User: Here is the target, a TatD DNase family protein from Oceanospirillaceae: MAGLQIIDSHCHLDFPVFDAIRQQVVQSAQSAGVRHIVIPAVTYQGFQRVIDTASLYPHVSFALGLHPCFMQEHQLSDLERLAEYIESQPVCAVGEIGLDFYLDGYDSVAQISLLKAQLKIAKEYQLPVLLHVRKAHDIMLKTLREISFEQGGIVHAFSGSAAQAARYIQMGFKLGFGGVVTYPRANKIRHLAKTLPLDSIVLETDSPDMPLYGRQGEPNQPVFVVDVLKEVAGLRPETIEAIAAITTANATRLLKLDGA

And here is the starting nanobody: QVQLQESGGGLVQAGGSLRVSCAASGRSDGPLLTAWFRQAPGKEREFLAAMPSLIRIQYGDSVRGRFTISRDYAKNSVDLQLDGLRPEDTAVYYCAAGDPDAESRDPEEYDYWGQGTQVTVSS

Predicted structure:
């Protein structure tokens, strides 16, 4: 794997499980060819921790946003705070934002309202978005269209249909694939990873969550995006080097991770 | 196959706290959702909490605000912190594991179950 350059486009490197081992986690990833890591925030209360964590490393970027699974922790004033941080900090995207209709007792009206507010902020500041979407792809696509959102982004851990994927791609989105592709029984996700246009794919781990097949007893880490790459390469006709280069270019261009 | 073992039950006075743990061993061919249920004598199993992911946590209505689910990677366990215990919390506490995309509140959706750990709350 020497010489490969890979991006982990979705990693909660700031989470406390990494506190005692974060330097080693980052060094292991870097040594294996992970050239960039993207940290999405989940709540306003976590924004400064995300920023502080990213500032420790030159190859770590961050997104800020209010996550749909944390509705009870969000306040209306958090949207103003988000805008203030975007103006003063090198935010690469607005995220993690979106819709989760898998949650028991979810409030779809409140989630859609929060999503729309953050999409408008992203549009105003010309930033892409990092999307969390569970059981809500059609409503997400409708919302993006209604706002005329043109800034693109990443649909993290994509689990929709091929038709929904095509619509996201037409709107300038990349589709994220992580450790789930390594599970033999994940037939839908593996088929999507095999058949979607390669220039629409980005790689991720969602660390420390979503452990890869065979690693269920340990926290996931960004270094394991290399194993996601290997699994995707085993499903596709392109070489592993081509997949690494193209998925890295997809994330780099979308999120403007290199100043080259 | 996955095997689950609960620990941490016991006798505690009302208002007290306990921490129950669900240790997992073995391997699964797919990702697993871990959840906690309880069953008092003569009652149906009651959903307490599920942890589909570290970010996505679900609680039963009767325990929201009192119980906290968490993952301990060092022990490879999913733990449930039981605070503000009441005599009606007396039950056998079970952990379960199943398909992360299934209905988390339905015990029929879970493929693996532990043996249970008794929690008894005295008044």
């Amino acid at each position: 794997m020497a010489g490969l350059q890979i991006i982990d486009s979705h990693c909660h490197l700031d989470f406390p499980v990494f506190d005692a081992i974060r330097q080693q986690v980052v060094q292991s990833a870097q040594s294996a060819g992970v050239r960039h890591i993207v940290i999405p925030a989940v709540t306003y209360q976590g924004f400064q921790r995300v920023i502080d964590t990213a500032s420790l490393y030159p190859h770590v970027s961050f997104a800020l946003g209010l996550h749909p699974c944390f509705m009870q922790e969000h306040q209306l004033s958090d949207l103003e705070r988000l805008a203030e941080y975007i103006e003063s900090q090198p935010v690469c995207a607005v995220g993690e934002i979106g819709l989760d209709f898998y949650l028991d007792g979810y409030d779809s009206v409140a989630q859609i309202s929060l999503l729309k507010a953050q999409l408008k902020i992203a549009k105003e500041y010309q930033l892409p978005v990092l999307l969390h979407v569970r059981k809500a792809h059609d409503i997400m696509l409708k919302t993006l269209r209604e706002i005329s959102f043109e800034q693109g982004g990443i649909v993290h851990a994509f689990s929709g249909s091929a038709a929904q994927a095509a619509r996201y791609i037409q709107m300038g989105f990349k589709l994220g694939f992580g450790g789930v592709v390594t599970y033999p029984r994940a037939n839908k996700i593996r088929h999507l990873a095999k058949t979607l246009p390669l220039d629409s794919i980005v790689l991720e781990t969602d660390s420390p969550d979503m452990p890869l097949y065979g690693r269920q007893g340990e926290p996931n880490q960004p270094v394991f995006v290399v194993d996601v790459l290997k699994e995707v390469a085993g499903l596709r006709p392109e070489t592993i080097e081509a997949i690494a280069a193209i998925t890295t270019a997809n994330a780099t261009r979308l999120l403007k991770l290199d100043g080259a | 196959q996955v095997q689950l073992q609960e620990s941490g039950g016991g006798l505690v006075q009302a208002g007290g706290s306990l921490r129950v743990s669900c240790a997992a061993s073995g391997r699964s061919d797919g990702p697993l959702l871990t959840a906690w249920f309880r069953q008092a004598p003569g009652k149906e199993r009651e959903f307490l909490a599920a942890m589909p992911s570290l970010i996505r946590i679900q609680y039963g209505d009767s325990v929201r605000g009192r119980f906290t689910i968490s993952r301990d990677y060092a022990k490879n366990s999913v733990d449930l912190q039981l605070d503000g215990l009441r005599p009606e919390d007396t039950a056998v506490y079970y952990c379960a594991a199943g398909d992360p995309d299934a209905e988390s509140r339905d015990p029929e959706e879970y493929d693996y179950w532990g043996q249970g750990t008794q929690v008894t709350v005295s008044s």

Where is the site?

Expert: Mostly on target loops, around Cys69, Asp100 to Asp104, Arg134, Arg185 and Pro208 to Pro219, with helical Val180 and Lys188. Numbering is sequential along each chain, not an antibody scheme. The structures and binding effects, however plausible, are computed rather than measured. The starting nanobody has no reliable pose.

User: Would Asp101Gln in CDR3 make binding worse or better?

Expert: Worse, by prediction. It removes a negative charge, but neither version docks convincingly, so contacts cannot explain the loss.

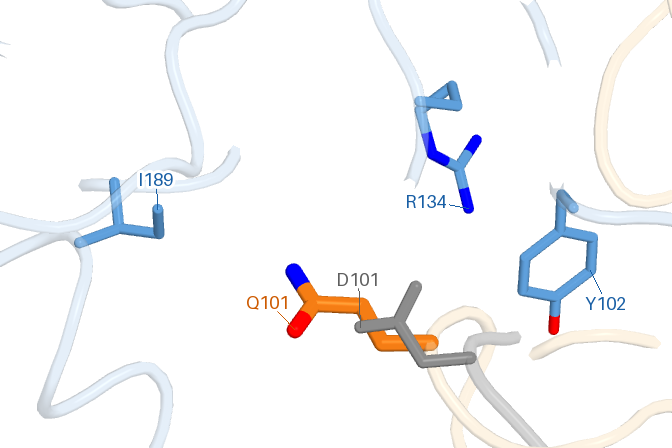
Asp101Gln near target Tyr102, Arg134 and Ile189, with the old side chain gray, the new one orange and target residues blue. These views use one predicted model apiece and draw its polar contacts as dashes; the text follows the consensus of the predictions, so the two can differ.

User: Is Ile55Pro in CDR2 a gain, a loss or neutral?

Expert: A predicted loss. Proline may constrain the loop awkwardly, though again there is no dependable pose to inspect.

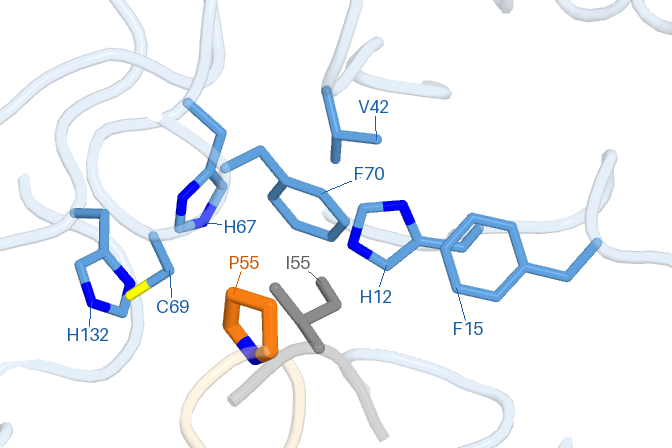
Ile55Pro near target Phe15, His67 and Cys69.

User: Tell me if Ser53Thr in CDR2 compromises binding.

Expert: No, predicted binding is about the same. The model now settles on a pose, but threonine only grazes target Asp209 and Met210. The starting sequence remains the best design so far.

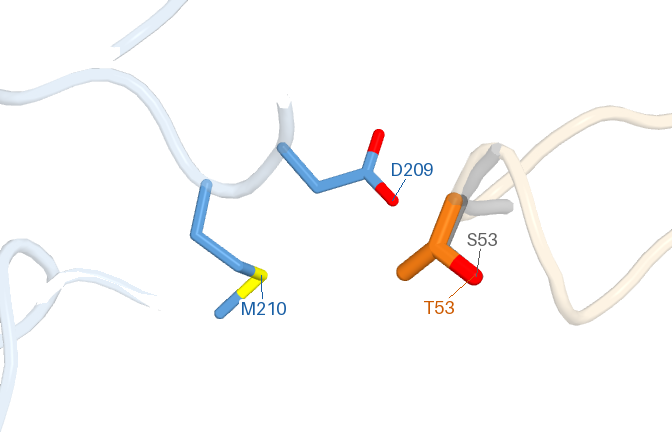
Ser53Thr beside target Asp209 and Met210.

User: Is Glu103Arg in CDR3 a neutral change?

Expert: No, it is predicted to help. Where the start had no clear placement, arginine forms a salt bridge with target Asp104, which glutamate would probably repel. This mutation is carried forward.

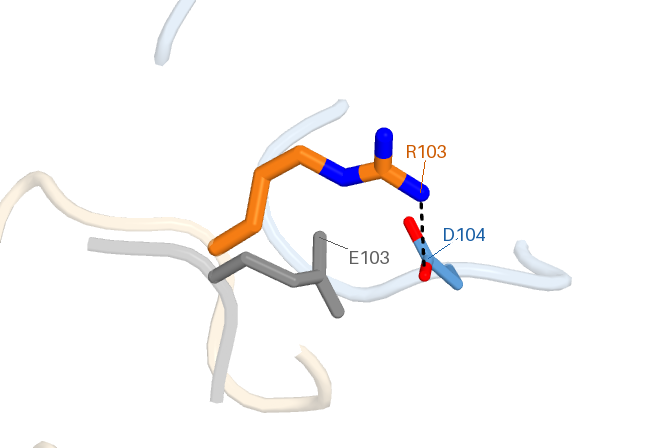
Glu103Arg beside target Asp104.

User: True or false: Arg27Lys+Ser28Arg in CDR1 would cost some binding.

Expert: True, in the model. Arg27 rested against target Tyr213, while Ser28 brushed Tyr183, Tyr213 and Gln216. The pose becomes uncertain, and neither mutation can be blamed individually.

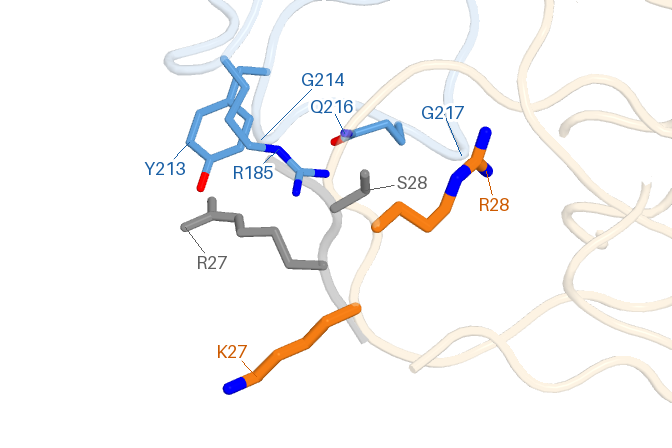
Arg27Lys+Ser28Arg near target Arg185, Tyr213 and Gln216.

User: Would Asp29Lys in CDR1 make things worse or better?

Expert: Worse, as predicted. Asp29 lay against target Arg185, their backbones hydrogen bonded. With lysine no reliable pose remains, perhaps because it brings a positive charge toward that arginine.

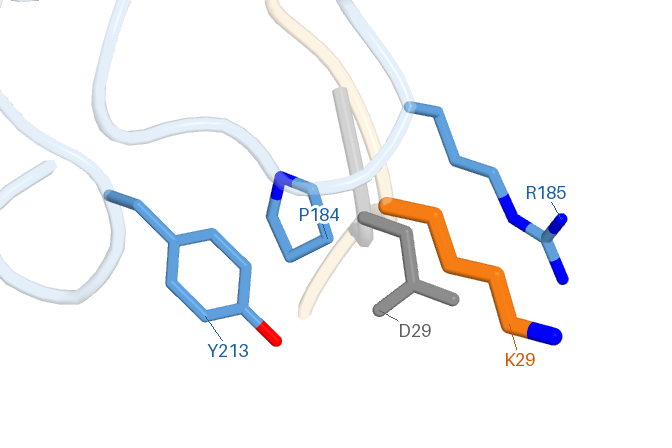
Asp29Lys near target Pro184, Arg185 and Tyr213.

User: Label Gly30Leu in CDR1 as gain, loss or neutral.

Expert: A predicted gain, and it is kept. Glycine hardly reached target Tyr183 and Arg185, whereas leucine packs against Arg185 and Ala186. Binder Arg27 also picks up target Gly214, and binder Pro31 meets Val180. Added surface or a less flexible loop could be responsible.

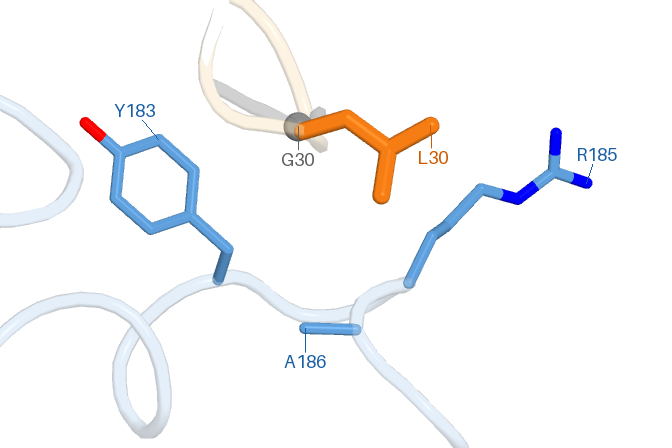
Gly30Leu beside target Tyr183, Arg185 and Ala186.

User: Does Ser53Phe compromise binding?

Expert: Yes, predicted binding falls sharply. Serine only skimmed target Asp209, and with phenylalanine the nanobody has no convincing placement. Since threonine was tolerated earlier, there may be room only for something small.

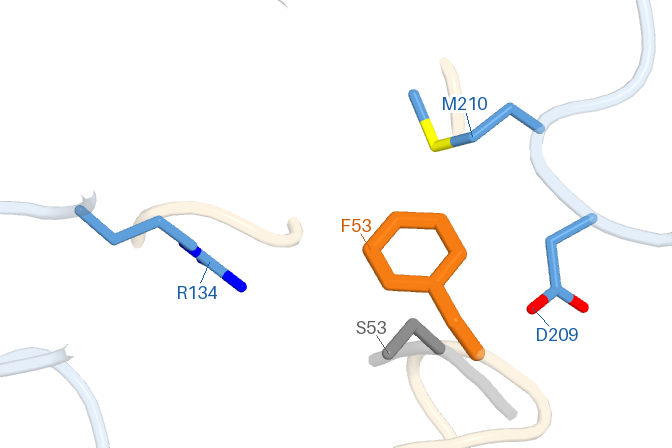
Ser53Phe near target Arg134, Asp209 and Met210.

User: Is Pro52Leu in CDR2 neutral?

Expert: No, it is computed to be beneficial and joins the best design so far. Proline's glancing contact with target Tyr102 becomes real packing, although binder Arg27 loses Gly214. An aromatic ring is a natural partner for leucine's hydrophobic side chain.

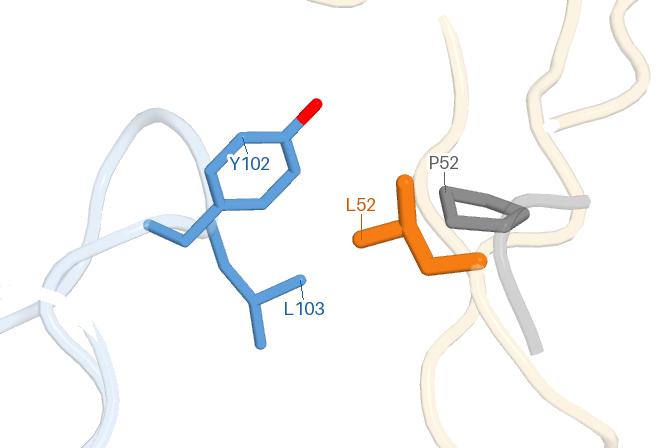
Pro52Leu beside target Tyr102 and Leu103.

User: True or false: Arg56Glu in CDR2 would cost some binding.

Expert: False; predicted binding is about level. Arginine packed against target Cys69 and His132, close to the like-charged Arg134. Glutamate keeps His132 and forms a salt bridge with Arg134, but lies against the negative Asp100, so the effects may cancel. Binder Ile55 also shifts from target Phe15 to Cys69. The mutation is set aside.

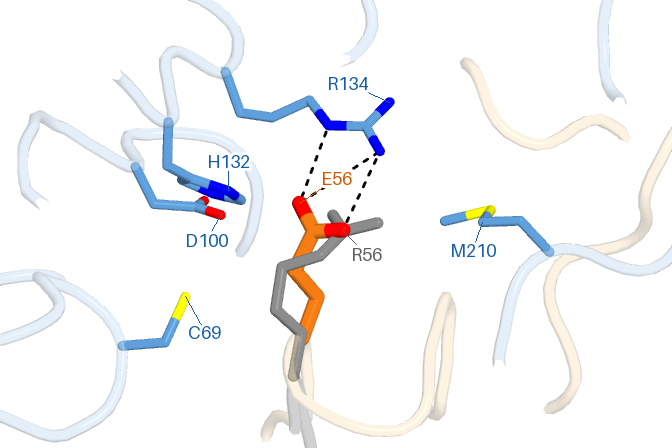
Arg56Glu among target Cys69, Asp100, His132 and Arg134.

User: Would Leu54Lys in CDR2 be worse or better?

Expert: Far worse, by prediction. Leucine packed against target Pro208 and Asp209, with a backbone hydrogen bond to the latter. Lysine leaves no trustworthy pose, suggesting that nonpolar packing matters more here than a charge complementary to Asp209.

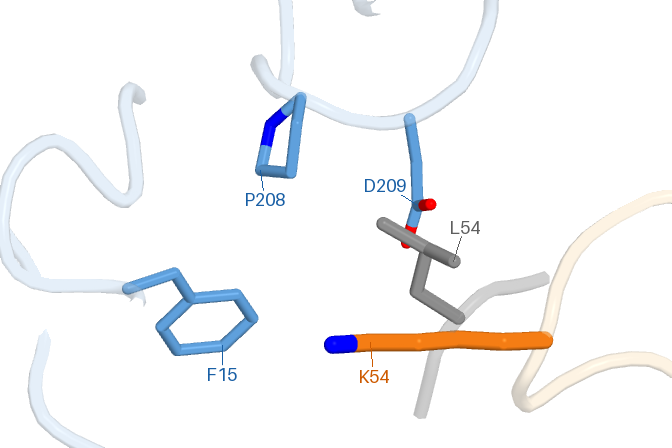
Leu54Lys near target Phe15, Pro208 and Asp209.

User: Gain, loss or neutral for Ser53Glu?

Expert: A large predicted loss. Unlike serine, glutamate presses against target Asp209 and Met210, bringing its charge near both Asp206 and Asp209. Binder Pro31 gains Met210, but Leu52 loses target Tyr102 and Arg56 loses Cys69. Repulsion probably compounds the size problem suggested by phenylalanine.

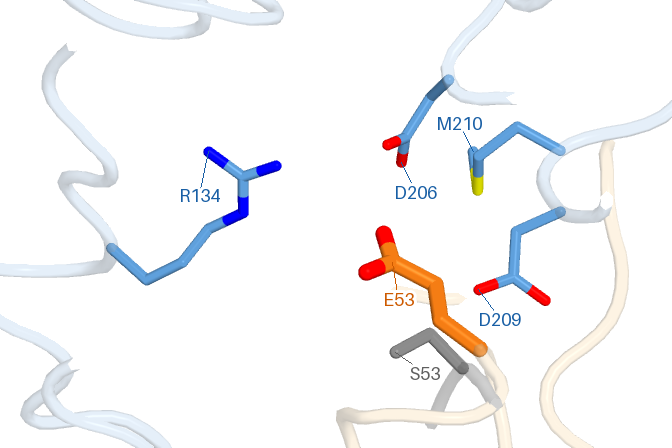
Ser53Glu among target Arg134, Asp206, Asp209 and Met210.

User: Tell me if Arg56Glu+Pro100Met, in CDR2 and CDR3, compromises binding.

Expert: It doesn't; it strengthens predicted binding, and both mutations are kept. Glu56 again bridges to target Arg134 beside Asp100, and now also contacts Tyr102. Pro100's backbone hydrogen bond to Tyr102 goes, and methionine only brushes target Arg134, Lys135 and Val180. Binder Ile55 trades target His67 for Cys69, and Leu54 loses Pro208.

Arg56Glu alone was neutral on the same design, so Pro100Met makes the difference, at least alongside Glu56. Its light contacts hardly explain why; removing proline may let CDR3 adjust.

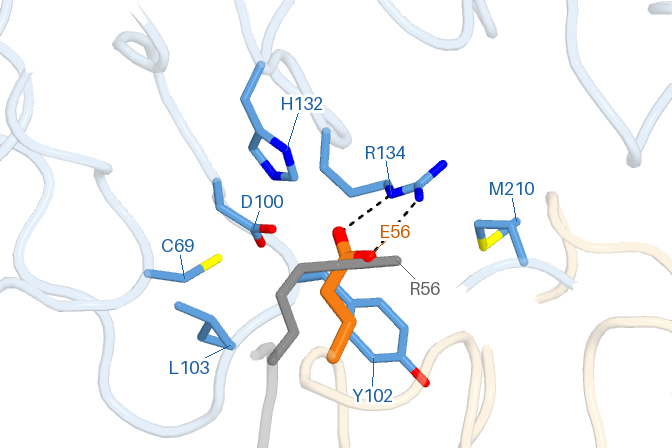
The Arg56Glu mutation of this step, among target Asp100, Tyr102, His132 and Arg134.

User: Is Leu32Thr in CDR1 neutral?

Expert: No, it is predicted to be very detrimental. Leucine sat against target Val180 and Tyr183, and with threonine the pose is no longer dependable. A shorter, more polar side chain probably cannot cover that hydrophobic patch.

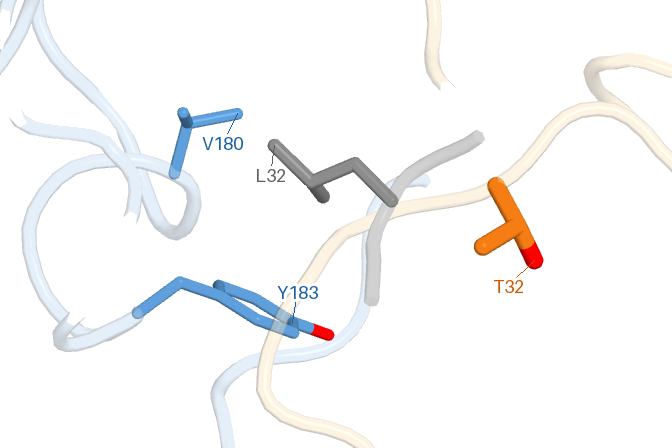
Leu32Thr near target Val180 and Tyr183.

User: True or false: Leu30Gln would cost some binding.

Expert: False; modelled binding is about unchanged. Leu30's backbone by now hydrogen bonds to target Gln216, whereas glutamine just grazes Tyr183. Binder Met100 gains a backbone hydrogen bond and Asp101 a salt bridge, both with target Arg134, while binder Gln58 switches its hydrogen bond from target Tyr102's backbone to Asp104's. The earlier gain over glycine may therefore not require leucine specifically. Leucine stays.

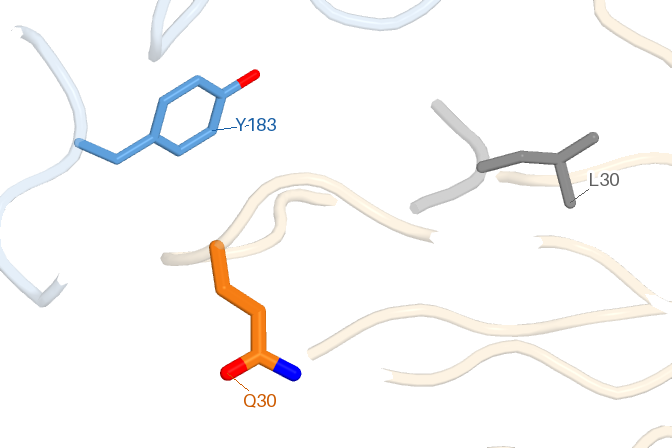
Leu30Gln near target Tyr183, with the old binder laid onto the new pose.

User: Which design is best overall?

Expert: The one with Gly30Leu+Pro52Leu+Arg56Glu+Pro100Met+Glu103Arg, predicted to bind far better than the start, with a confidently modelled interface: QVQLQESGGGLVQAGGSLRVSCAASGRSDLPLLTAWFRQAPGKEREFLAAMLSLIEIQYGDSVRGRFTISRDYAKNSVDLQLDGLRPEDTAVYYCAAGDMDARSRDPEEYDYWGQGTQVTVSS

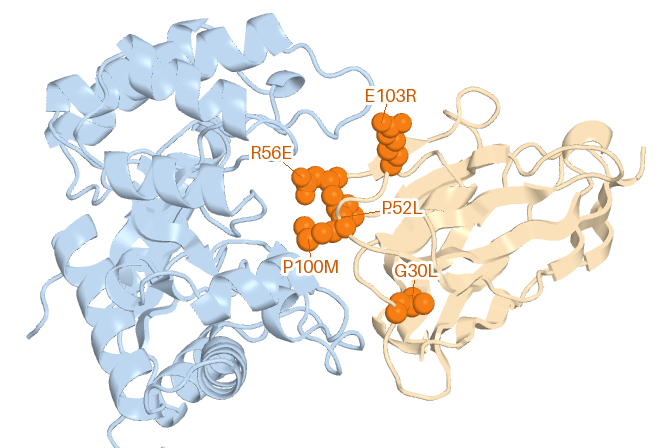
The final complex, with the target pale blue, the binder pale orange and side chains that differ from the start as orange spheres.

User: What does this target want from a binder?

Expert: The predictions favor hydrophobic side chains at several binder positions: Leu32 on target Val180 and Tyr183, Leu52 on Tyr102 and Arg134, Leu54 against Asp209, and Ile55 on Cys69. Position 30 accepts leucine or glutamine, and methionine is preferred to proline at 100 alongside Glu56.

Charges pair up around these contacts. Binder Glu56 meets target Arg134, and binder Asp101 meets Lys188. Arginine beats glutamate at 103, although in the final model it is binder Arg64 and Arg105 that bridge to target Asp104. Binder Asp29 hydrogen bonds to the backbone of target Gly214 and Arg215. Untested support includes binder Ser104 on target Tyr102, Tyr112 on Arg185, and framework Tyr73 on Gly217 to Pro219.

The predictions favor keeping binder position 53 small and uncharged. They argue against lysine at 29 or 54, threonine at 32, proline at 55, glutamine at 101, and the pair Arg27Lys+Ser28Arg.